Editing a minibinder against an HTH hxlR-type domain-containing protein

Our target is a bacterial HTH hxlR-type domain-containing protein.

Its sequence is: MSEVDLPECGVARFLLLFDGPWATLIVRELMHGPQRFGELRAALPGISAHTLTNRLRMFESRGIVNRNAYPEVPPRVVYELTDLGRSLRPVLDAMYEWGISCPTSAFTPRPDSRR

Our starting binder is: SNEELIEELTETFFRLGEEAGMDAWVERFIAYAERKKKELGKEEFQQELIDYLYDAIVVLETVIAEKAANQ

Backbone model:
């Protein structure tokens, strides 16, 4: 994406890189240190291999993660955050604090009282 | 399904192995898979293969990209 096409809103820019349910959770897992694909998949129950692969490839292409690949048997591919990726930590901390503070009632839709 | 995914990944893996000139390394997958089939239950075995094949495809893509950059 060229500089001319970037949204002016920083939240909108963030969402170009980190959309959907898995993007920030993957980065949060990588905050613990370098991880292999299978370790990430196991740490994120419910994520498909296809989704994890596509996200990691996008993150590498955008400079958020580094990928090192070794032709061992079994193969060894290790992902780790770049400095840019690690800079997400304050955002993840804020998301965590808000989520923990959110009343549990917010996670249950209100019934329609007109009926 | 896991079976359909493994089939698709395996086809891609063997094709990229030929392109990368790494057929000998690719063939070692067969012995590895046979050994893991004996060690693991069905679901764990399928997951092991999926993880192997995703990593293996990354390795092969890296090799192919490095060859292209050195042309």
């Amino acid at each position: 994406m060229s500089e001319v096409d970037l949204p002016e809103c920083g939240v909108a820019r963030f969402l170009l890189l980190f959309d959907g349910p898995w993007a920030t959770l993957i980065v949060r897992e990588l905050m613990h240190g370098p991880q292999r694909f299978g370790e990430l998949r196991a740490a994120l129950p419910g994520i498909s291999a296809h989704t994890l692969t596509n996200r990691l490839r996008m993150f590498e292409s955008r400079g958020i993660v580094n990928r090192n690949a070794y032709p061992e048997v079994p193969p060894r591919v290790v992902y780790e955050l770049t400095d840019l990726g690690r800079s997400l930590r304050p955002v993840l901390d804020a998301m965590y604090e808000w989520g923990i503070s959110c009343p549990t009632s917010a996670f249950t839709p209100r019934p329609d009282s007109r009926r | 399904s896991n079976e359909e995914l493994i089939e698709e990944l395996t086809e891609t893996f063997f094709r990229l192995g030929e392109e990368a000139g790494m057929d000998a390394w690719v063939e070692r997958f067969i012995a590895y898979a046979e050994r893991k089939k004996k060690e693991l239950g069905k679901e764990e075995f399928q997951q092991e293969l999926i993880d192997y094949l995703y990593d293996a495809i990354v390795v092969l893509e890296t090799v192919i990209a490095e060859k292209a950059a050195n042309q």

All structures and binding changes here are computed predictions, not laboratory measurements.

The starting binder is our reference, and the first mutant puts tyrosine in place of its Arg28 and glycine in place of its Val59. Arg28 rests against target Val73, and Val59 against target Ala69, Tyr70 and Pro71. The pair is predicted to impair binding severely. No reliable bound arrangement emerges. Glycine removes a nonpolar side chain and can loosen a helix, but either edit could be responsible.

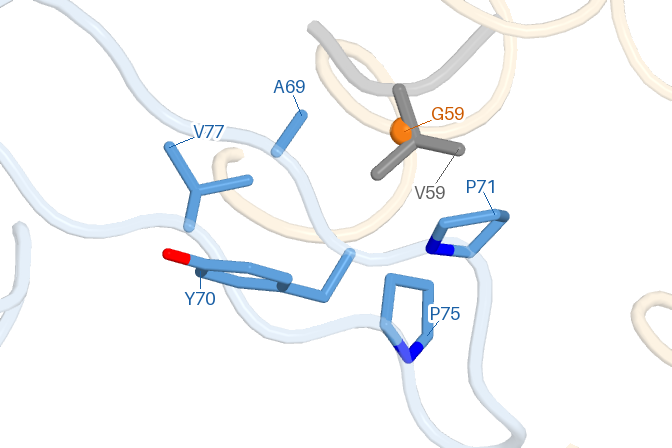
Glycine in place of binder Val59 near target Ala69, Tyr70 and Pro71, with the old side chain gray, the new residue orange and the target blue. Only one of the repeated predictions is pictured each time, with dashes for its possible hydrogen bonds; some don't hold up in repeat predictions, and the text doesn't count them.

Next comes glycine in place of Ala56, a residue in the binder's third helix that grazes target Pro75. This is predicted to improve binding, and the mutant becomes the reference. Gly56 makes equally light contact, but binder Phe29 now meets target Pro75, and binder Asp51 meets target Phe37. Losing a methyl group may let the surrounding residues settle against the target.

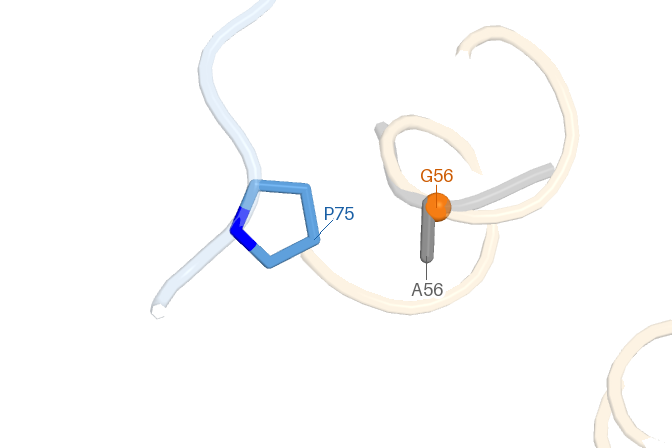
Glycine in place of binder Ala56, beside target Pro75.

Now take alanine in place of binder Leu49, which has no consistent contact with the target. The edit is predicted to be neutral, so the reference stays. Alanine makes no lasting contact either.

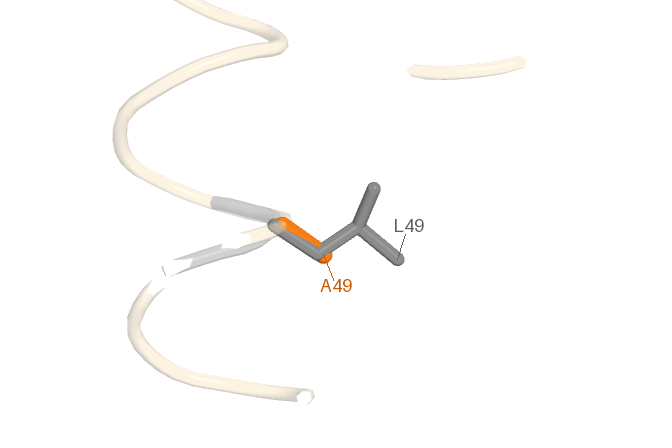
Alanine in place of binder Leu49, with no target residue close enough to show.

Binder Phe29 lies against target Pro75, which binder Gly56 just brushes. With isoleucine in place of Phe29 and proline in place of Gly56, the mutant is predicted to be strongly deleterious. It has no convincing placement on the target. Proline is the natural suspect because it interrupts a helix's backbone hydrogen bonds, though its effect is not isolated.

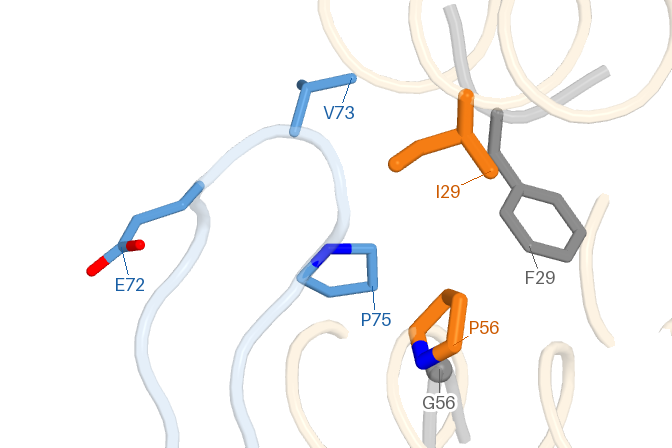
Isoleucine in place of binder Phe29 and proline in place of Gly56, near target Glu72, Val73 and Pro75.

Consider tryptophan in place of Tyr32 and serine in place of Tyr54. The first of these binder tyrosines touches target Val73 and Pro74, and the second touches target Phe37, Ala49 and Thr53. Together the edits are predicted to impair binding. Trp32 only skims target Pro74, and Ser54 keeps only target Phe37. Binder Tyr52 gains target Val73, but the contacts that arrived with Gly56 disappear. The larger ring may fit poorly, or serine may offer too little nonpolar surface.

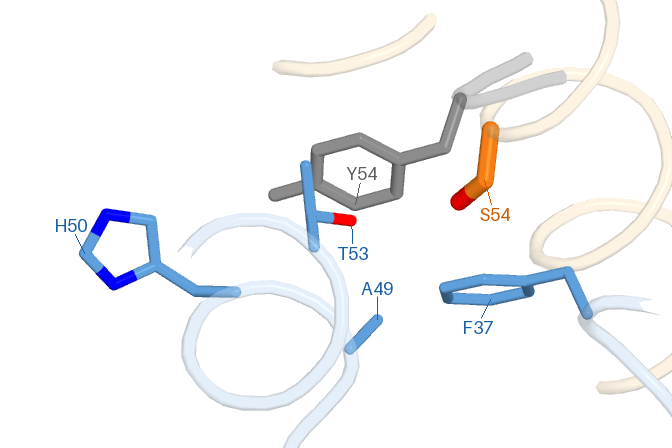
Serine in place of binder Tyr54, near target Phe37, Ala49 and Thr53.

Another mutant has glutamine in place of that same Tyr54, plus valine in place of Trp25. Binder Trp25 lies against target Pro71, Glu72 and Pro75, and hydrogen bonds to the backbone of the first two. This combination is predicted to be highly deleterious, and leaves no trustworthy complex to inspect. Valine probably cannot cover the target's loop as a broad ring does, although the polar glutamine may also contribute.

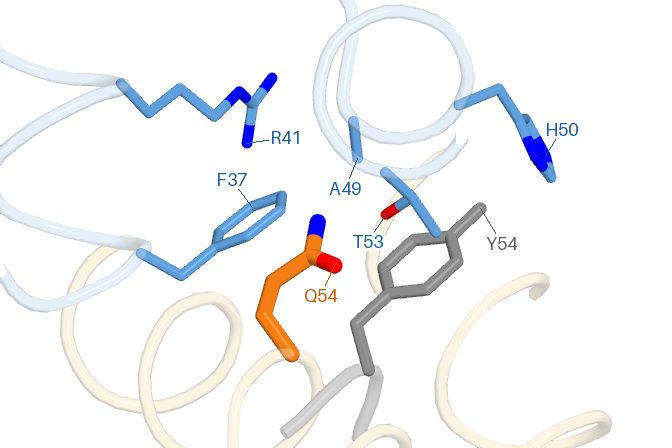
Glutamine in place of binder Tyr54, near target Phe37, Arg41, Ala49 and Thr53.

What about isoleucine in place of Trp25, on that loop, with tyrosine in place of Asp55? Binder Asp55 sits against target Pro75 and Val77. These edits are predicted to impair binding greatly. The binder's position becomes uncertain, so we can only infer a cause: a missing ring at one site, crowding at the other, or both.

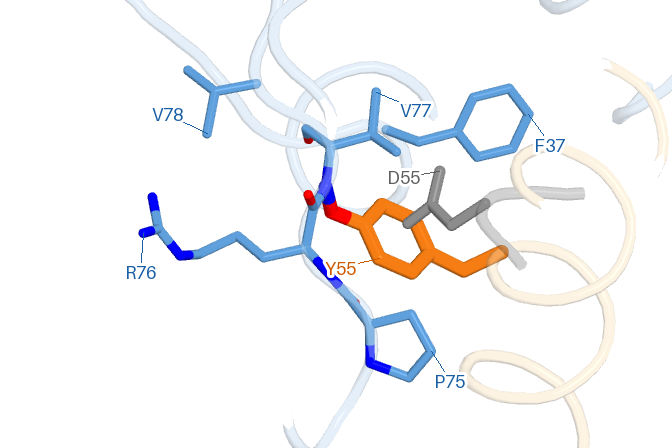
Tyrosine in place of binder Asp55, near target Phe37, Pro75 and Val77.

We then have phenylalanine in place of the same Asp55, and alanine in place of binder Thr62, which lightly touches target Arg67 and Ala69. The result is predicted to be severely deleterious, again without a dependable bound structure. Trp25 is intact this time, which adds to the suspicion that binder position 55 has no room for a ring. We still cannot exclude an effect of the alanine.

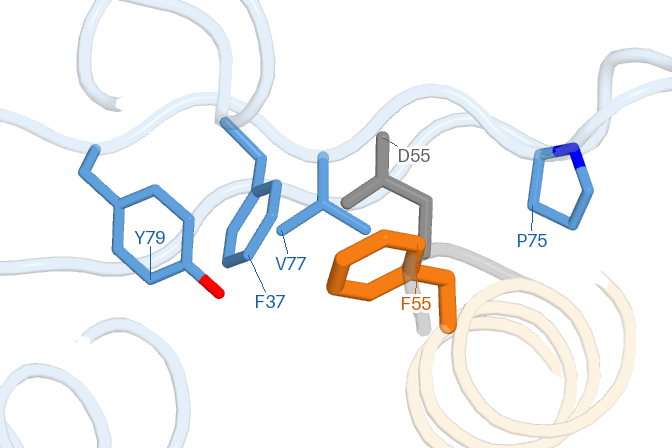
Phenylalanine in place of binder Asp55, near target Pro75, Val77 and Tyr79.

In the binder's second helix, we put arginine in place of Trp25 and leucine in place of Tyr32. Between them, the old rings cover the target loop from Pro71 to Pro75. Replacing both is predicted to impair binding sharply, and no clear docking remains. Aromatic faces stack well on prolines, and a flexible charged chain and a branched aliphatic one may be poor substitutes.

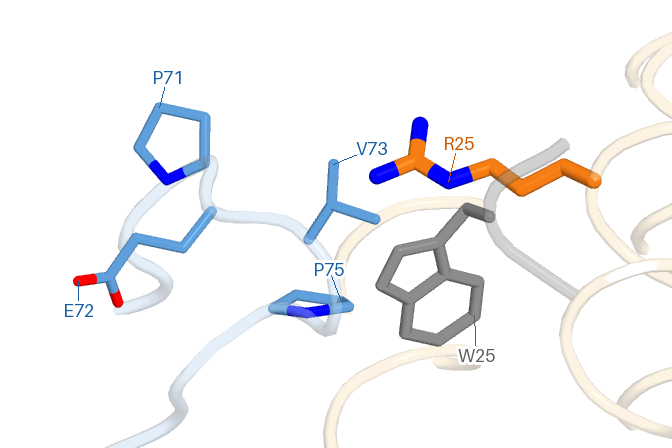
Arginine in place of binder Trp25, near target Pro71, Glu72, Val73 and Pro75.

The next mutant carries glutamine in place of Asp51 and tryptophan in place of Ile57. Binder Asp51 touches target Phe37 and forms a salt bridge with target Arg41, while binder Ile57 only just reaches target Arg57. This pair is predicted to be strongly deleterious. The complex cannot be modelled with confidence. Neutral glutamine cannot keep the salt bridge, and the bulky tryptophan may be hard to accommodate.

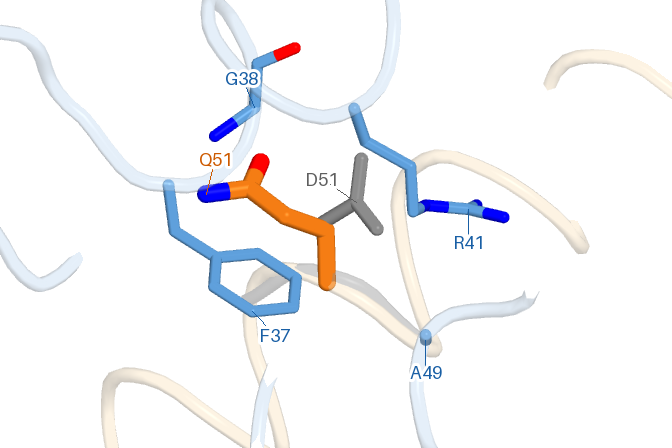
Glutamine in place of binder Asp51, laid onto the reference's pose near target Phe37, Gly38 and Arg41.

Now we try tyrosine in place of Trp25 and valine in place of Phe29. Both old binder residues touch target Pro75, and Trp25 also holds target Pro71 and Glu72. The mutant is predicted to improve binding, and both edits join Gly56 in the reference. Tyr25 lies along target Pro71, Glu72 and Val73, keeping a hydrogen bond to the Glu72 backbone, while Val29 meets target Val73 and Pro75. Tyrosine preserves a broad ring and a hydrogen bond donor, and the smaller pair may fit the loop more comfortably. Neither edit can take the credit alone.

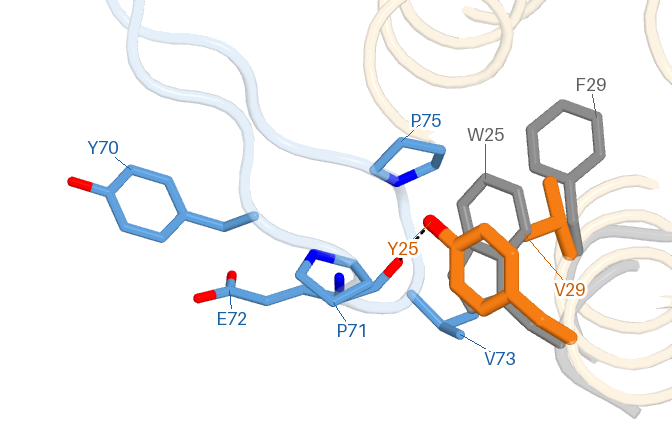
Tyrosine in place of binder Trp25 and valine in place of Phe29, near target Pro71, Glu72, Val73 and Pro75.

Over in the binder's first helix, we put isoleucine in place of Phe14, which has no regular partner on the target. Predicted binding is essentially unchanged, and the edit is not kept. Isoleucine finds no partner either.

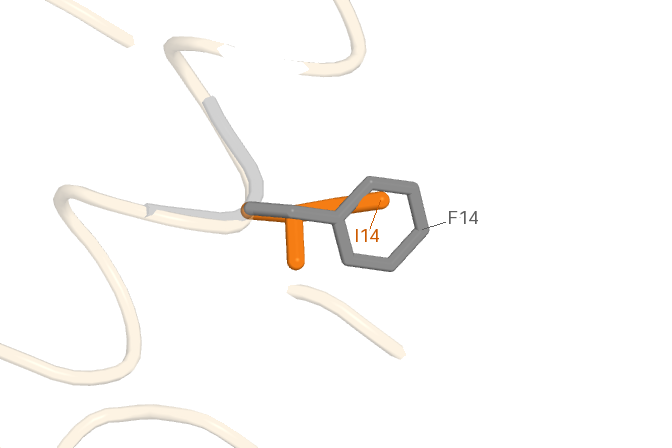
Isoleucine in place of binder Phe14, with no target residue nearby.

Then there is leucine in place of Ile30, a binder residue in the second helix without persistent target contact. This is predicted to be neutral, and the reference holds. Leucine also stays out of the interface and probably fills much the same space.

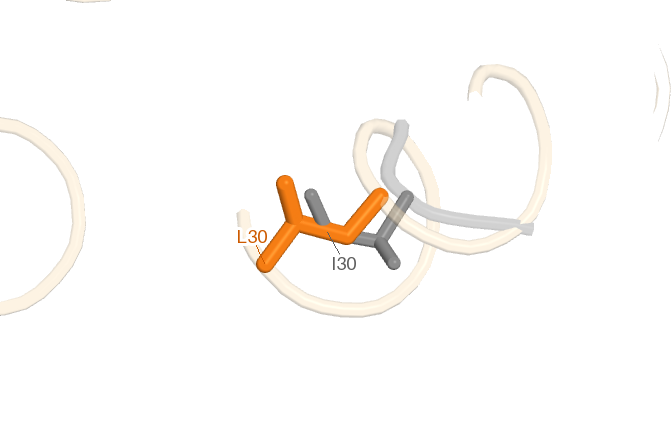
Leucine in place of binder Ile30, with no target residue in range.

Suppose we have leucine in place of Val59 and aspartate in place of Glu61. Binder Val59 touches target Ala69 and Pro71, and binder Glu61 forms a salt bridge with target Arg57. These edits are predicted to impair binding severely. Leu59 keeps both contacts and adds target Tyr70, but Asp61 hardly reaches target Arg57, and the bridge is lost. Aspartate has the same charge but is one carbon shorter, so reach is a likely problem, though leucine's extra bulk could matter too.

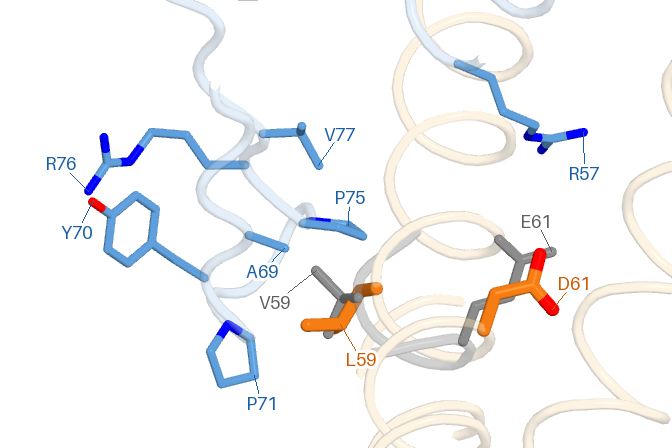
Leucine in place of binder Val59 and aspartate in place of Glu61, near target Arg57, Ala69, Tyr70 and Pro71.

Binder Glu11, in the first helix, makes no sustained contact with the target. Alanine in place of Glu11 is predicted to be neutral and is not carried forward. The alanine also stays clear, suggesting that this charge matters little to the interface.

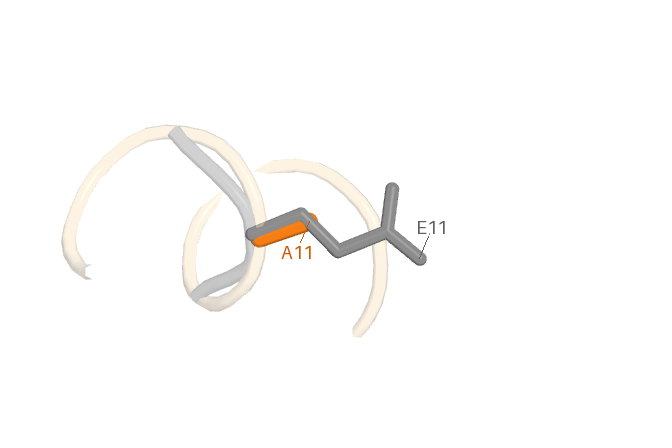
Alanine in place of binder Glu11, with no target residue near enough to draw.

We turn to isoleucine in place of Tyr54 and lysine in place of Thr62. Binder Tyr54 contacts target Phe37, Ala49 and Thr53, and binder Thr62 grazes target Arg67 and Ala69. The pair is predicted to be beneficial, and both edits enter the reference. Ile54 keeps only target Phe37, and Lys62 has the same faint contacts as threonine, so the contacts do not explain the gain. Isoleucine may suit the phenyl ring better than serine or glutamine, but each comes with a different second edit.

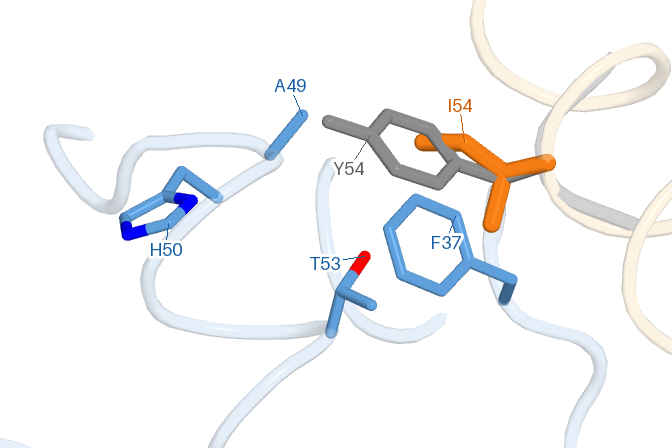
Isoleucine in place of binder Tyr54, near target Phe37, Ala49 and Thr53.

Now consider histidine in place of Tyr25 and tryptophan in place of Asp51. Binder Tyr25 covers target Pro71 through Val73 and hydrogen bonds to that loop's backbone. Binder Asp51 touches target Phe37 and Gly38 and pairs with target Arg41. The mutant is predicted to be highly deleterious, and the reference stands. His25 retains only target Pro71, while Trp51 touches target Arg36, Phe37 and Gly38 without the salt bridge. Binder Tyr52 loses target Pro75, and binder Lys62 gains a salt bridge to target Glu60 but presses against the like-charged target Arg67. The new contacts apparently cannot make up for those lost.

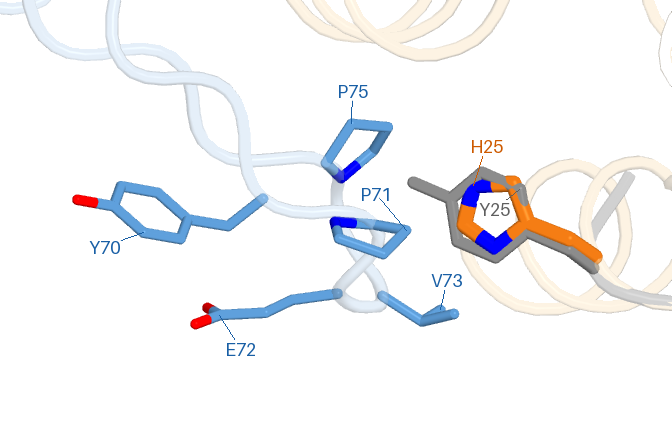
Histidine in place of binder Tyr25, near target Pro71, Glu72 and Val73.

The best design overall therefore carries Tyr25, Val29, Ile54, Gly56 and Lys62. Together these edits are predicted to improve binding greatly over the start, with a confidently modelled interface.

Its sequence is: SNEELIEELTETFFRLGEEAGMDAYVERVIAYAERKKKELGKEEFQQELIDYLIDGIVVLEKVIAEKAANQ

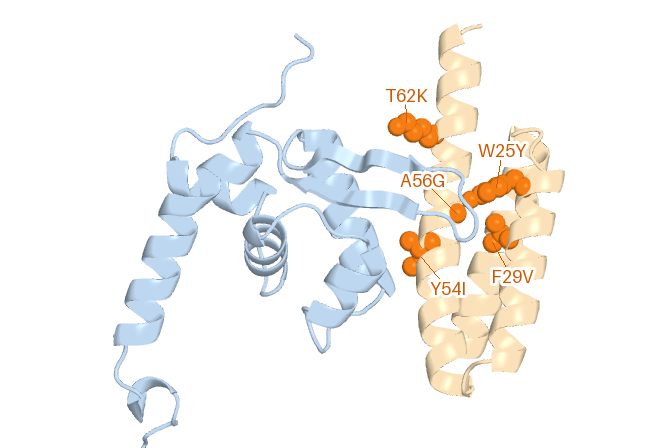
The whole final complex, with the target pale blue, the binder pale orange and side chains that differ from the start as orange spheres.

So what does this target want? The predictions favor covering its proline-rich loop, Pro71 to Pro75, with binder Tyr25, Arg28, Val29, Tyr32 and Tyr52. At binder position 25, they favor a broad aromatic ring that can hydrogen bond to the loop's backbone, with tyrosine alongside Val29 faring best. At binder position 56 they favor glycine over alanine, the only gain traced to a single edit.

Along the binder's third helix, the favored design offers nonpolar side chains: Ile54 to target Phe37, Val58 to target Arg67 and Val77, and Val59 to target Ala69 and Pro71. A compact Asp55 fits against target Pro75 and Val77. Acids flank these contacts, with Asp51 pairing with target Arg41 and the longer Glu61 reaching target Arg57.

The cautions are less certain, because they all come from paired edits. In the binder, the predictions disfavor aliphatic residues, arginine or histidine at 25, replacing Tyr32, serine or glutamine at 54, rings at 55, proline at 56, glycine or leucine at 59, and giving up either salt bridge.